Shaping a minibinder for a SpoVT-AbrB domain protein

A lone histidine sits on a strand in this binding site, with a methionine, a phenylalanine and a proline for neighbours. The rest of the site is mostly helical, mixing nonpolar and charged side chains. It belongs to our target, a bacterial SpoVT-AbrB domain-containing protein.

Target sequence: MSNGAHIGLFTGIHHGKLDEKNRVTIPAAWRFEGGGETSFLAMFHPALGSIVVFPPAMVRRIFDAATQVTVSDPDKMDALRLLGENSVEVACDKAGRITLNEHVVGQAALGRDIVFRGGFTTFQITSVNPPAVDRDSARTLVILRALKELGI

The starting minibinder, 71 residues long: SRERELYERLAARAERMFEEKRREFRRDDGDDDDSDESEFAAFFTDEELLFLFAVLFAAANAEEEERRRRR

Structure prediction before any mutation:
């Protein structure tokens, strides 16, 4: 009998711990069965101050979008480099844990106590007392806020 | 600085992309007095959204570079 598949719906708020090896345990309701070949993508989100975790279906969408970039377009190649430098591919182990790297943990200022927040198609990881995010940064963040107000 | 220059170049491109999408949205919808937020959102491709997301990292890198150079 095939294993059931999580449909990628992430709801609710769950509390967890970050261990000394930078592992966090994914809430049981959000786990995909057969996780050894399943890739998540964890990215720090500068405007939110949190780590956004993309499930396998979203990772595939991101990869497909990235393959549409031509190597002759230096702006888009620089954009892909920036995304790659600030991402970590993670797999969920048999205990339901994913291993973050030091970079994203530091960017999100994660302590030992963390919070998982559902975002329907993704989820976020924050510290229980996240630091204030400086949203006075460049006009590009204003553009992205405008996109958010438009429902994107 | 290198990070600030990268950020400004990518941000300027993002602004042009936004303006082009707004013009396309208005031409495709001949009646623009309606609230069409969901229709406008559908004009962005996954690649375009990915590019916009990447610009956030450029902004953050430029800010970090400036902090490292403060007195």
């Amino acid at each position: 009998m095939s294993n059931g598949a999580h449909i990628g719906l992430f709801t609710g708020i769950h509390h967890g711990k970050l261990d000394e090896k930078n592992r966090v345990t994914i809430p049981a309701a959000w786990r995909f069965e057969g996780g050894g070949e399943t890739s998540f993508l964890a990215m720090f989100h500068p405007a939110l101050g949190s780590i956004v975790v993309f499930p396998p279906a979203m990772v595939r969408r991101i990869f497909d979008a990235a393959t549409q970039v031509t190597v002759s377009d230096p702006d888009k190649m620089d954009a892909l480099r920036l995304l790659g430098e600030n991402s970590v591919e993670v797999a969920c182990d048999k205990a339901g844990r994913i291993t973050l790297n030091e970079h994203v943990v530091g960017q999100a200022a994660l302590g030992r106590d963390i919070v998982f927040r559902g975002g329907f198609t993704t989820f976020q990881i924050t510290s229980v007392n996240p630091p204030a995010v400086d949203r006075d940064s460049a006009r590009t963040l204003v553009i992205l806020r405008a996109l958010k107000e438009l429902g994107i | 600085s290198r990070e600030r220059e990268l950020y400004e170049r990518l941000a300027a491109r993002a602004e042009r992309m936004f303006e082009e999408k707004r013009r396309e949205f208005r031409r495709d919808d001949g009646d623009d007095d309606d609230s069409d937020e969901s229709e406008f959102a559908a004009f962005f491709t996954d690649e375009e959204l990915l590019f916009l997301f990447a610009v956030l990292f450029a902004a953050a890198n430029a800010e970090e570079e400036e902090r490292r150079r403060r007195r």

Every structure and binding outcome here comes from a structure prediction model, with nothing measured.

At the start, the binder's third helix lies against target M43, H45, P46, A79 and L83, while its first helix pairs charges with target D73, D75, D78 and R139. Each mutant adds a few swaps to the incumbent, the best design so far, and is compared with it. Swaps always refer to binder residues.

The first mutant carries E15→D, F57→M and N61→Q, and predicted affinity increases. On the third helix, M57 gives up the old ring's contact with target F44 but keeps M43, P46, L83 and N86. The shorter D15 preserves the salt bridge to target R139, and Q61 only grazes the surface. A flexible methionine may settle in more easily than a rigid ring, though no swap is tested alone. This mutant becomes the incumbent.

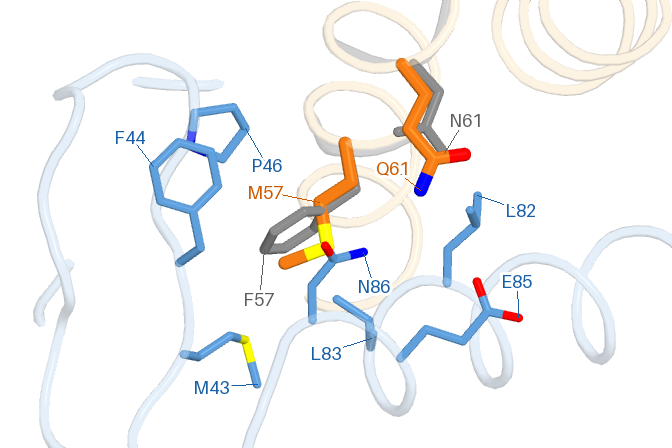
F57→M and N61→Q, with old side chains in gray, new ones in orange, and target residues including M43, P46, L83 and N86 in blue. These views use one predicted model apiece and draw its polar contacts as dashes; only those that persist from model to model count as bonds in the text.

With S38→D, F53→A and M57→R, predicted binding is far weaker, and no reliable pose emerges. In the incumbent, S38 has no lasting contact, but F53 nestles among target M43, H45, L83, L147 and I152. Alanine would leave that largely nonpolar pocket empty, while arginine would bring a charge beside it.

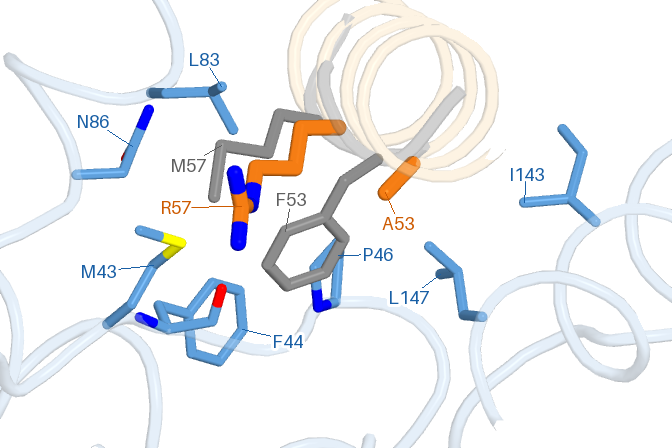
M57→R and F53→A, laid onto the incumbent's pose near target M43, P46, L83 and L147.

The combination F18→Y, E47→D and L49→K is predicted to weaken binding. Y18 keeps target V142 but loses I143. D47 holds its salt bridge to target K76 but no longer reaches V69, and K49 lets go of target L147 and E149. Each position sheds some packing, so the cost may be shared.

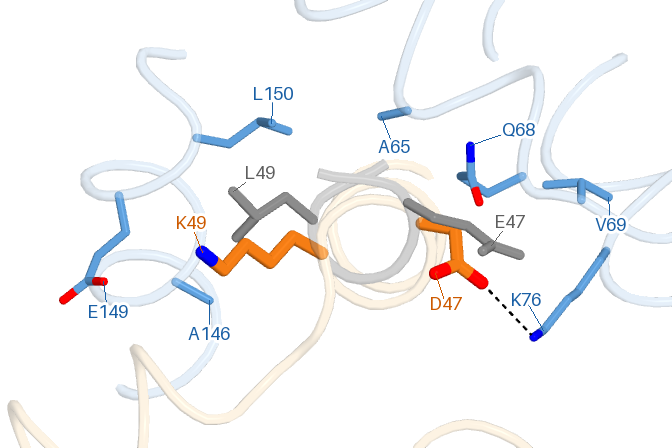
L49→K and E47→D with target Q68, V69, K76, A146 and L150.

Next come D15→M, F53→R and Q61→R, and predicted affinity decreases sharply. The binder cannot be placed with confidence, so only the old contacts offer clues. Methionine cannot replace D15's salt bridge to target R139, and arginine at 53 would probably pay heavily to bury its charge in the pocket.

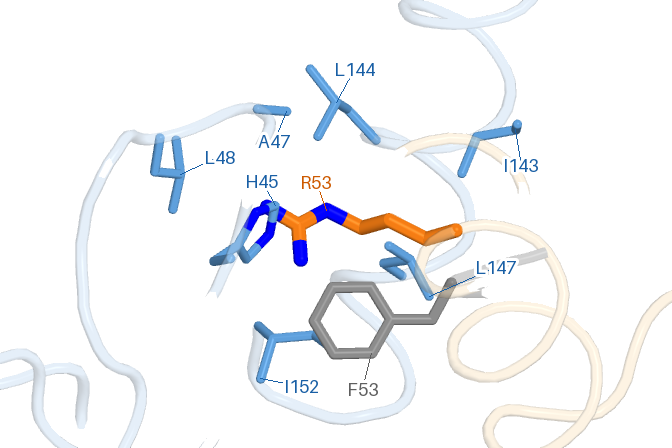
F53→R, superimposed on the incumbent's pose beside target H45, L147 and I152.

The modelled interaction gets weaker with R13→V, F44→Y and F53→Q. V13 forfeits the salt bridges to target D73 and D75. Q53 hydrogen-bonds to target H45 but loses M43, L147 and I152, probably a poor trade. In the binder's loop, Y44 rests on target A146 just as phenylalanine does.

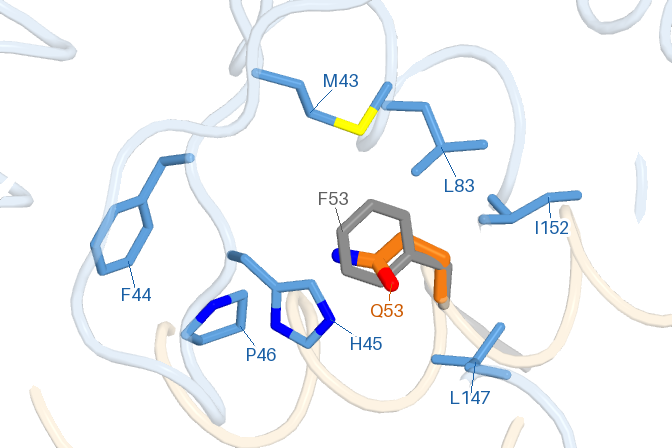
F53→Q among target M43, H45, L83, L147 and I152.

For F18→Y, L52→R and V55→L, predicted binding is much weaker, with no dependable pose. All three original side chains touch target I143, where the binder's first and third helices meet it together. Adding charge and bulk around this nonpolar residue plausibly disrupts the cluster.

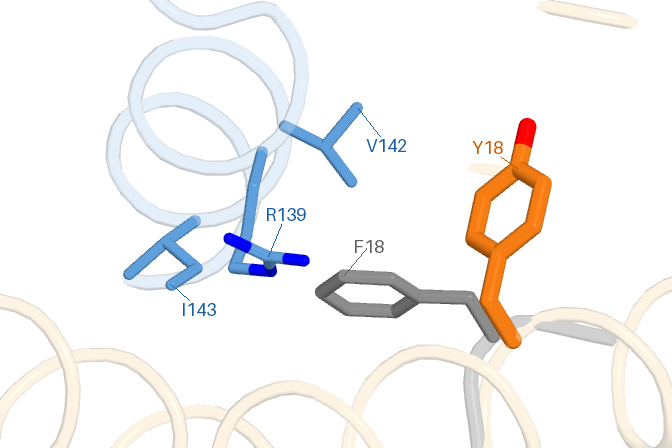
F18→Y, mapped onto the incumbent's pose with target R139, V142 and I143.

Pairing F51→Q with V55→K greatly decreases predicted affinity and leaves the binder's placement uncertain. The incumbent's F51 lies across target D75, K76 and A79, and its V55 touches target I143. Both replacements prefer water, which probably makes this stretch of the third helix harder to bury.

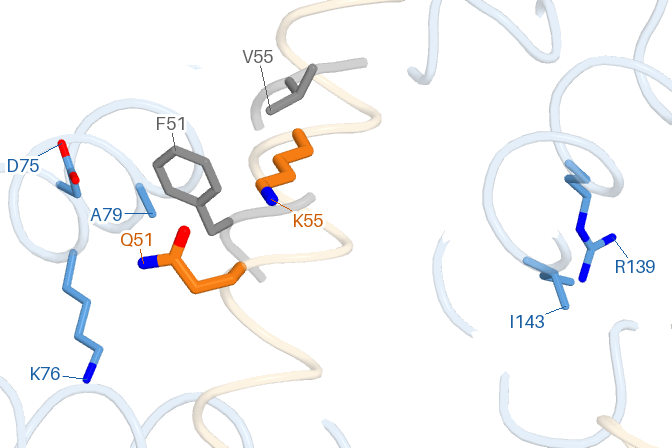
F51→Q and V55→K with target D75, K76, A79, R139 and I143.

The swaps S38→E, L49→I and F53→W leave predicted binding about the same, so the incumbent stays. E38 remains off the interface, and I49 keeps leucine's partners. W53 exchanges target H45 for target F54 while retaining M43, L83, L147 and I152. The pocket apparently has room for a larger hydrophobic group.

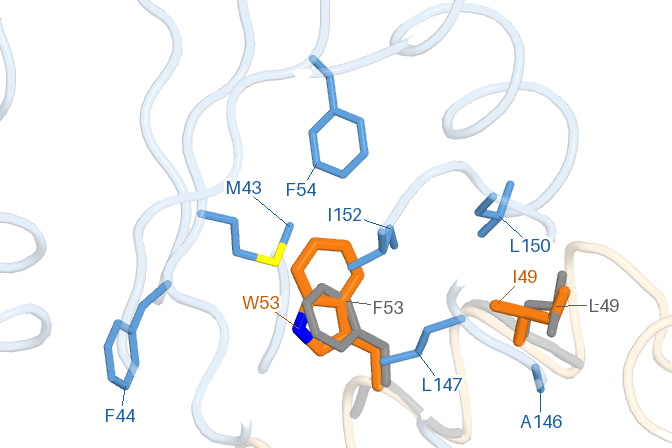
F53→W and L49→I with target M43, F54, L147, L150 and I152.

When the swaps are R13→Q, F53→L and E63→L, predicted affinity decreases. Q13 offers a hydrogen bond to target D73 in place of arginine's salt bridges. L53 stays in the pocket and reaches target P46, but misses M43 and H45. L63 removes a negative charge near target D134, and any relief from that seems too small to compensate.

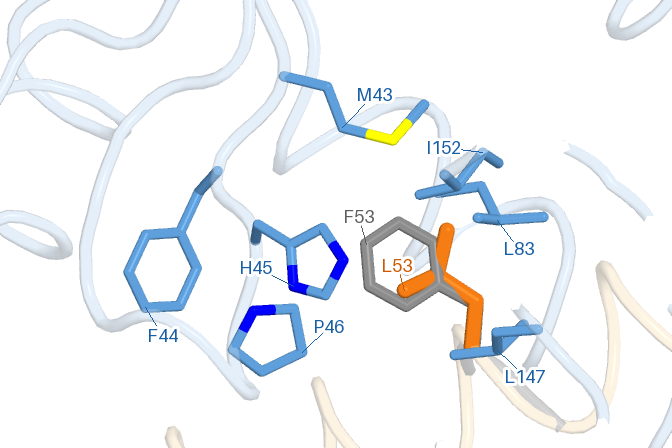
F53→L beside target M43, H45, P46, L83 and L147.

A mutant with D15→E, L56→V and M57→W is predicted to weaken binding greatly. E15 still pairs with target R139, while V56 loses target T140. W57 gains target F44 and L82 but leaves M43, and binder L6 comes away from target D78 and L82. The bulky indole may be nudging its surroundings out of place.

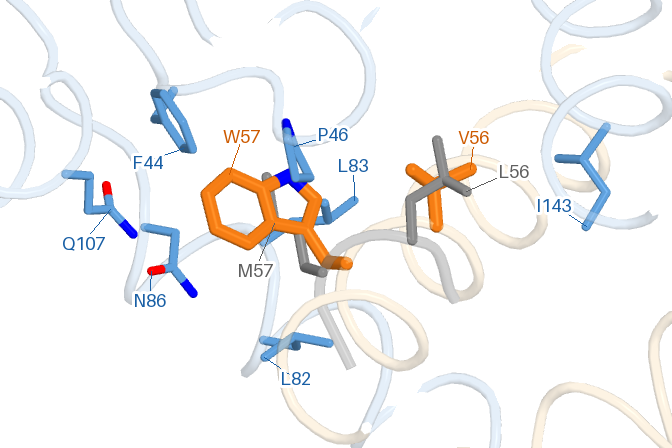
M57→W and L56→V with target F44, P46, L82, L83 and I143.

After L10→D and L52→I, the modelled interaction gets far weaker, and no trustworthy pose remains. The incumbent's L10 sits against target D75, so aspartate would put like charges together. Isoleucine, which branches close to the backbone, might also fit target I143 less well than L52 does.

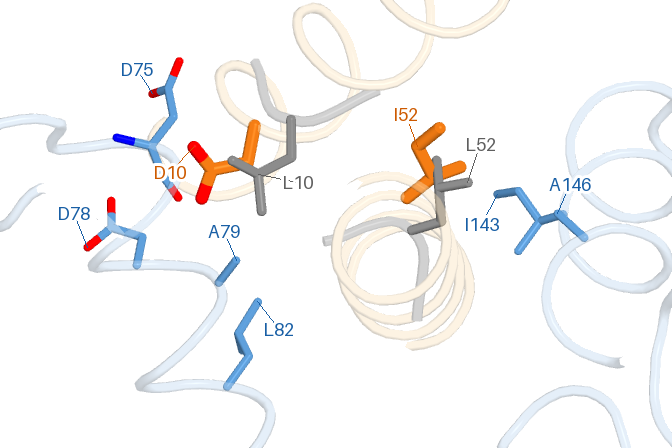
L52→I and L10→D, overlaid on the incumbent's pose near target D75, D78 and I143.

With R9→Q and L49→M, predicted binding is weaker. Q9 still reaches target D75 and D78, but through hydrogen bonds that lack a salt bridge's charge attraction. M49 makes no lasting contact, whereas leucine lies against target A146, L147, E149 and L150. Either loss could explain the result.

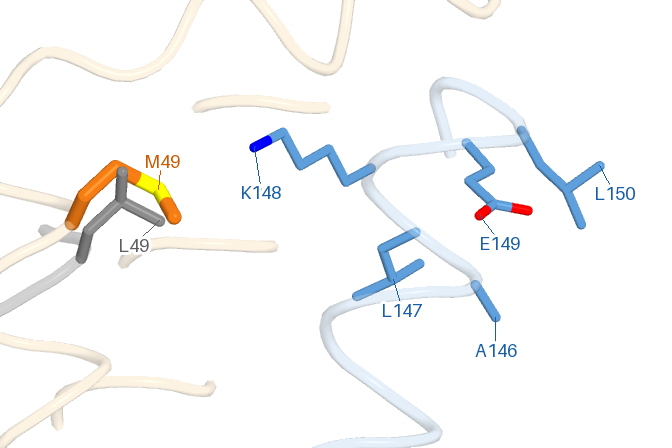
L49→M alongside target A146, L147, E149 and L150.

Together, F18→I and F53→M are predicted to strengthen binding. I18 keeps target V142 and loses I143. M53 meets the same target residues as the ring it replaces (M43, H45, L83, L147 and I152), and neighbouring binder A54 now touches target L82. Methionine may mould itself to the pocket, but the contacts do not clearly explain the gain or assign it to either swap. This mutant is the new incumbent.

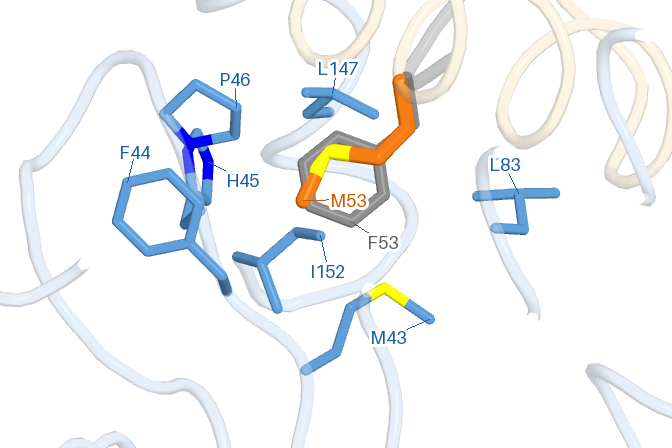
F53→M among target M43, H45, L83, L147 and I152.

Adding D36→V, D46→S and L49→F makes the modelled interaction much weaker. Position 36 stays clear of the target. S46 touches target A65 but gives up the salt bridge to R61, while F49 keeps target A146 and loses L147 and L150. The start of the third helix seems to lose its hold on both sides.

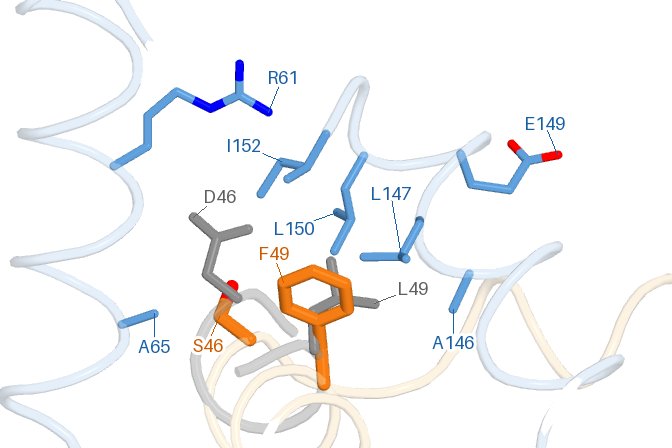
L49→F and D46→S with target R61, A65, A146, L147 and L150.

For S38→E, A42→S and L49→K, predicted affinity is essentially unchanged, and the incumbent stands. E38 and S42, on the second helix, merely brush the target. K49 loses target L147 and approaches the positive R61, yet still lies along A146 and L150, perhaps using its hydrocarbon stem. That suggests lysine was not solely responsible for the earlier decline alongside F18→Y and E47→D.

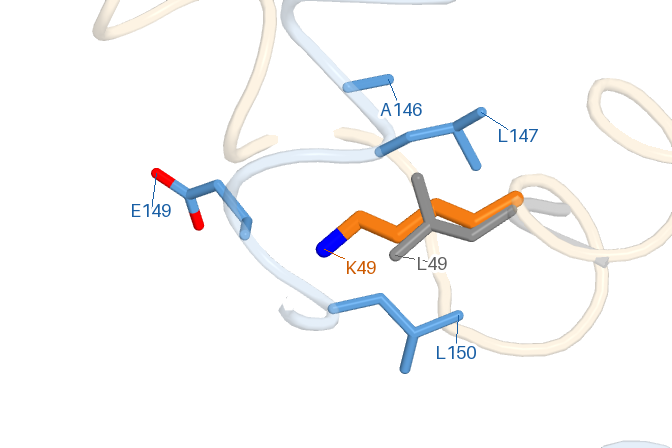
L49→K beside target A146, L147, E149 and L150.

The set I18→W, F40→Y and L49→N brings a large decrease in predicted affinity. W18 reaches only target V142, as isoleucine does, and Y40 loses an already faint contact. N49 retains target L150 alone. Further along, binder M53 loses target M43 and binder A54 loses target L83, hinting that the third helix has shifted.

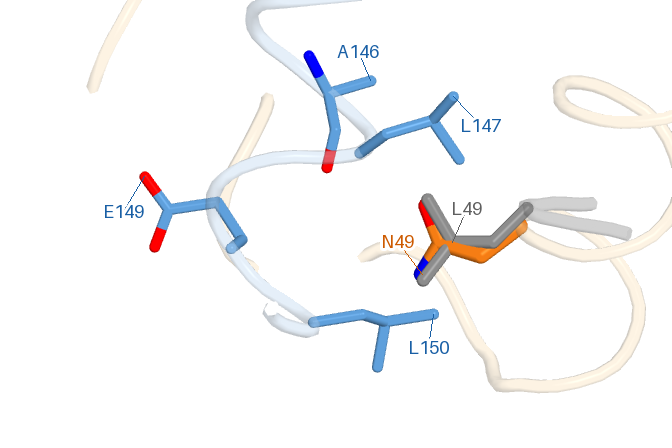
L49→N with target A146, L147, E149 and L150.

With R9→K, A42→G and A54→G, the modelled interaction gets weaker. K9 preserves the salt bridges to target D75 and D78, and position 42 remains peripheral. G54 only skims target A79, L82 and L83, where alanine's methyl group fits closely. That lost packing, along with glycine's tendency to loosen helices, is a plausible cause.

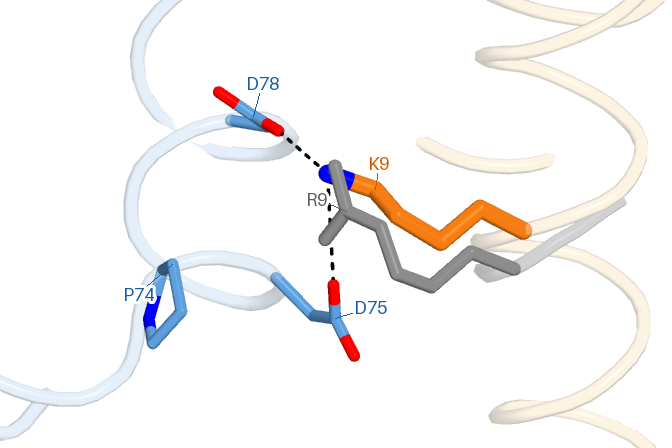
R9→K near target P74, D75 and D78.

The best design overall is therefore the one carrying E15→D, F57→M and N61→Q together with F18→I and F53→M. Its predicted binding is far stronger than the starting design's, and its interface is modelled with confidence.

Final sequence: SRERELYERLAARADRMIEEKRREFRRDDGDDDDSDESEFAAFFTDEELLFLMAVLMAAAQAEEEERRRRR

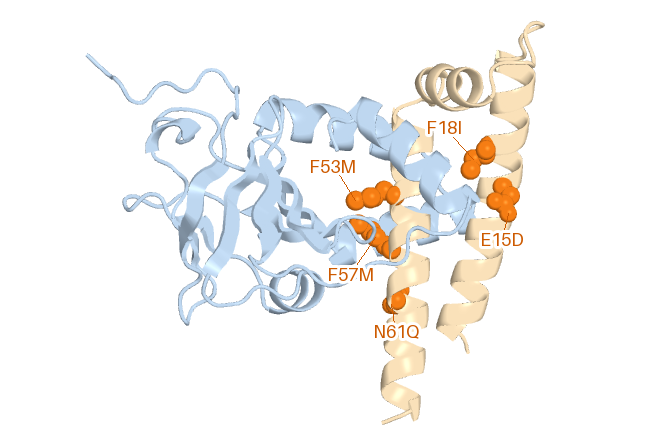
The final complex, with the target in pale blue, the binder in pale orange and the side chains that differ from the start as orange spheres.

For this target, the predictions favor a hydrophobic third helix bordered by salt bridges, although every swap comes with others and each preference is an inference. Binder position 53 should fill the pocket beside target H45 with methionine or an aromatic ring. Mutants with alanine, leucine, glutamine or arginine there fare worse. Methionine also suits position 57, where tryptophan and arginine accompany large losses. Around them, the favored binder keeps nonpolar L50, F51, L52, V55 and L56, with a small alanine at 54. Position 49 takes leucine or isoleucine and can tolerate lysine, while methionine, phenylalanine and asparagine lose contact.

At the edges, the predictions favor positive side chains at binder 9 and 13, facing target D73, D75 and D78, and acidic ones at binder 15, 46 and 47, facing target R139, R61 and K76 respectively. They argue against neutralizing those pairs, placing an acid at binder 10, putting glycine in the contact helix, or bringing charge into the hydrophobic centre.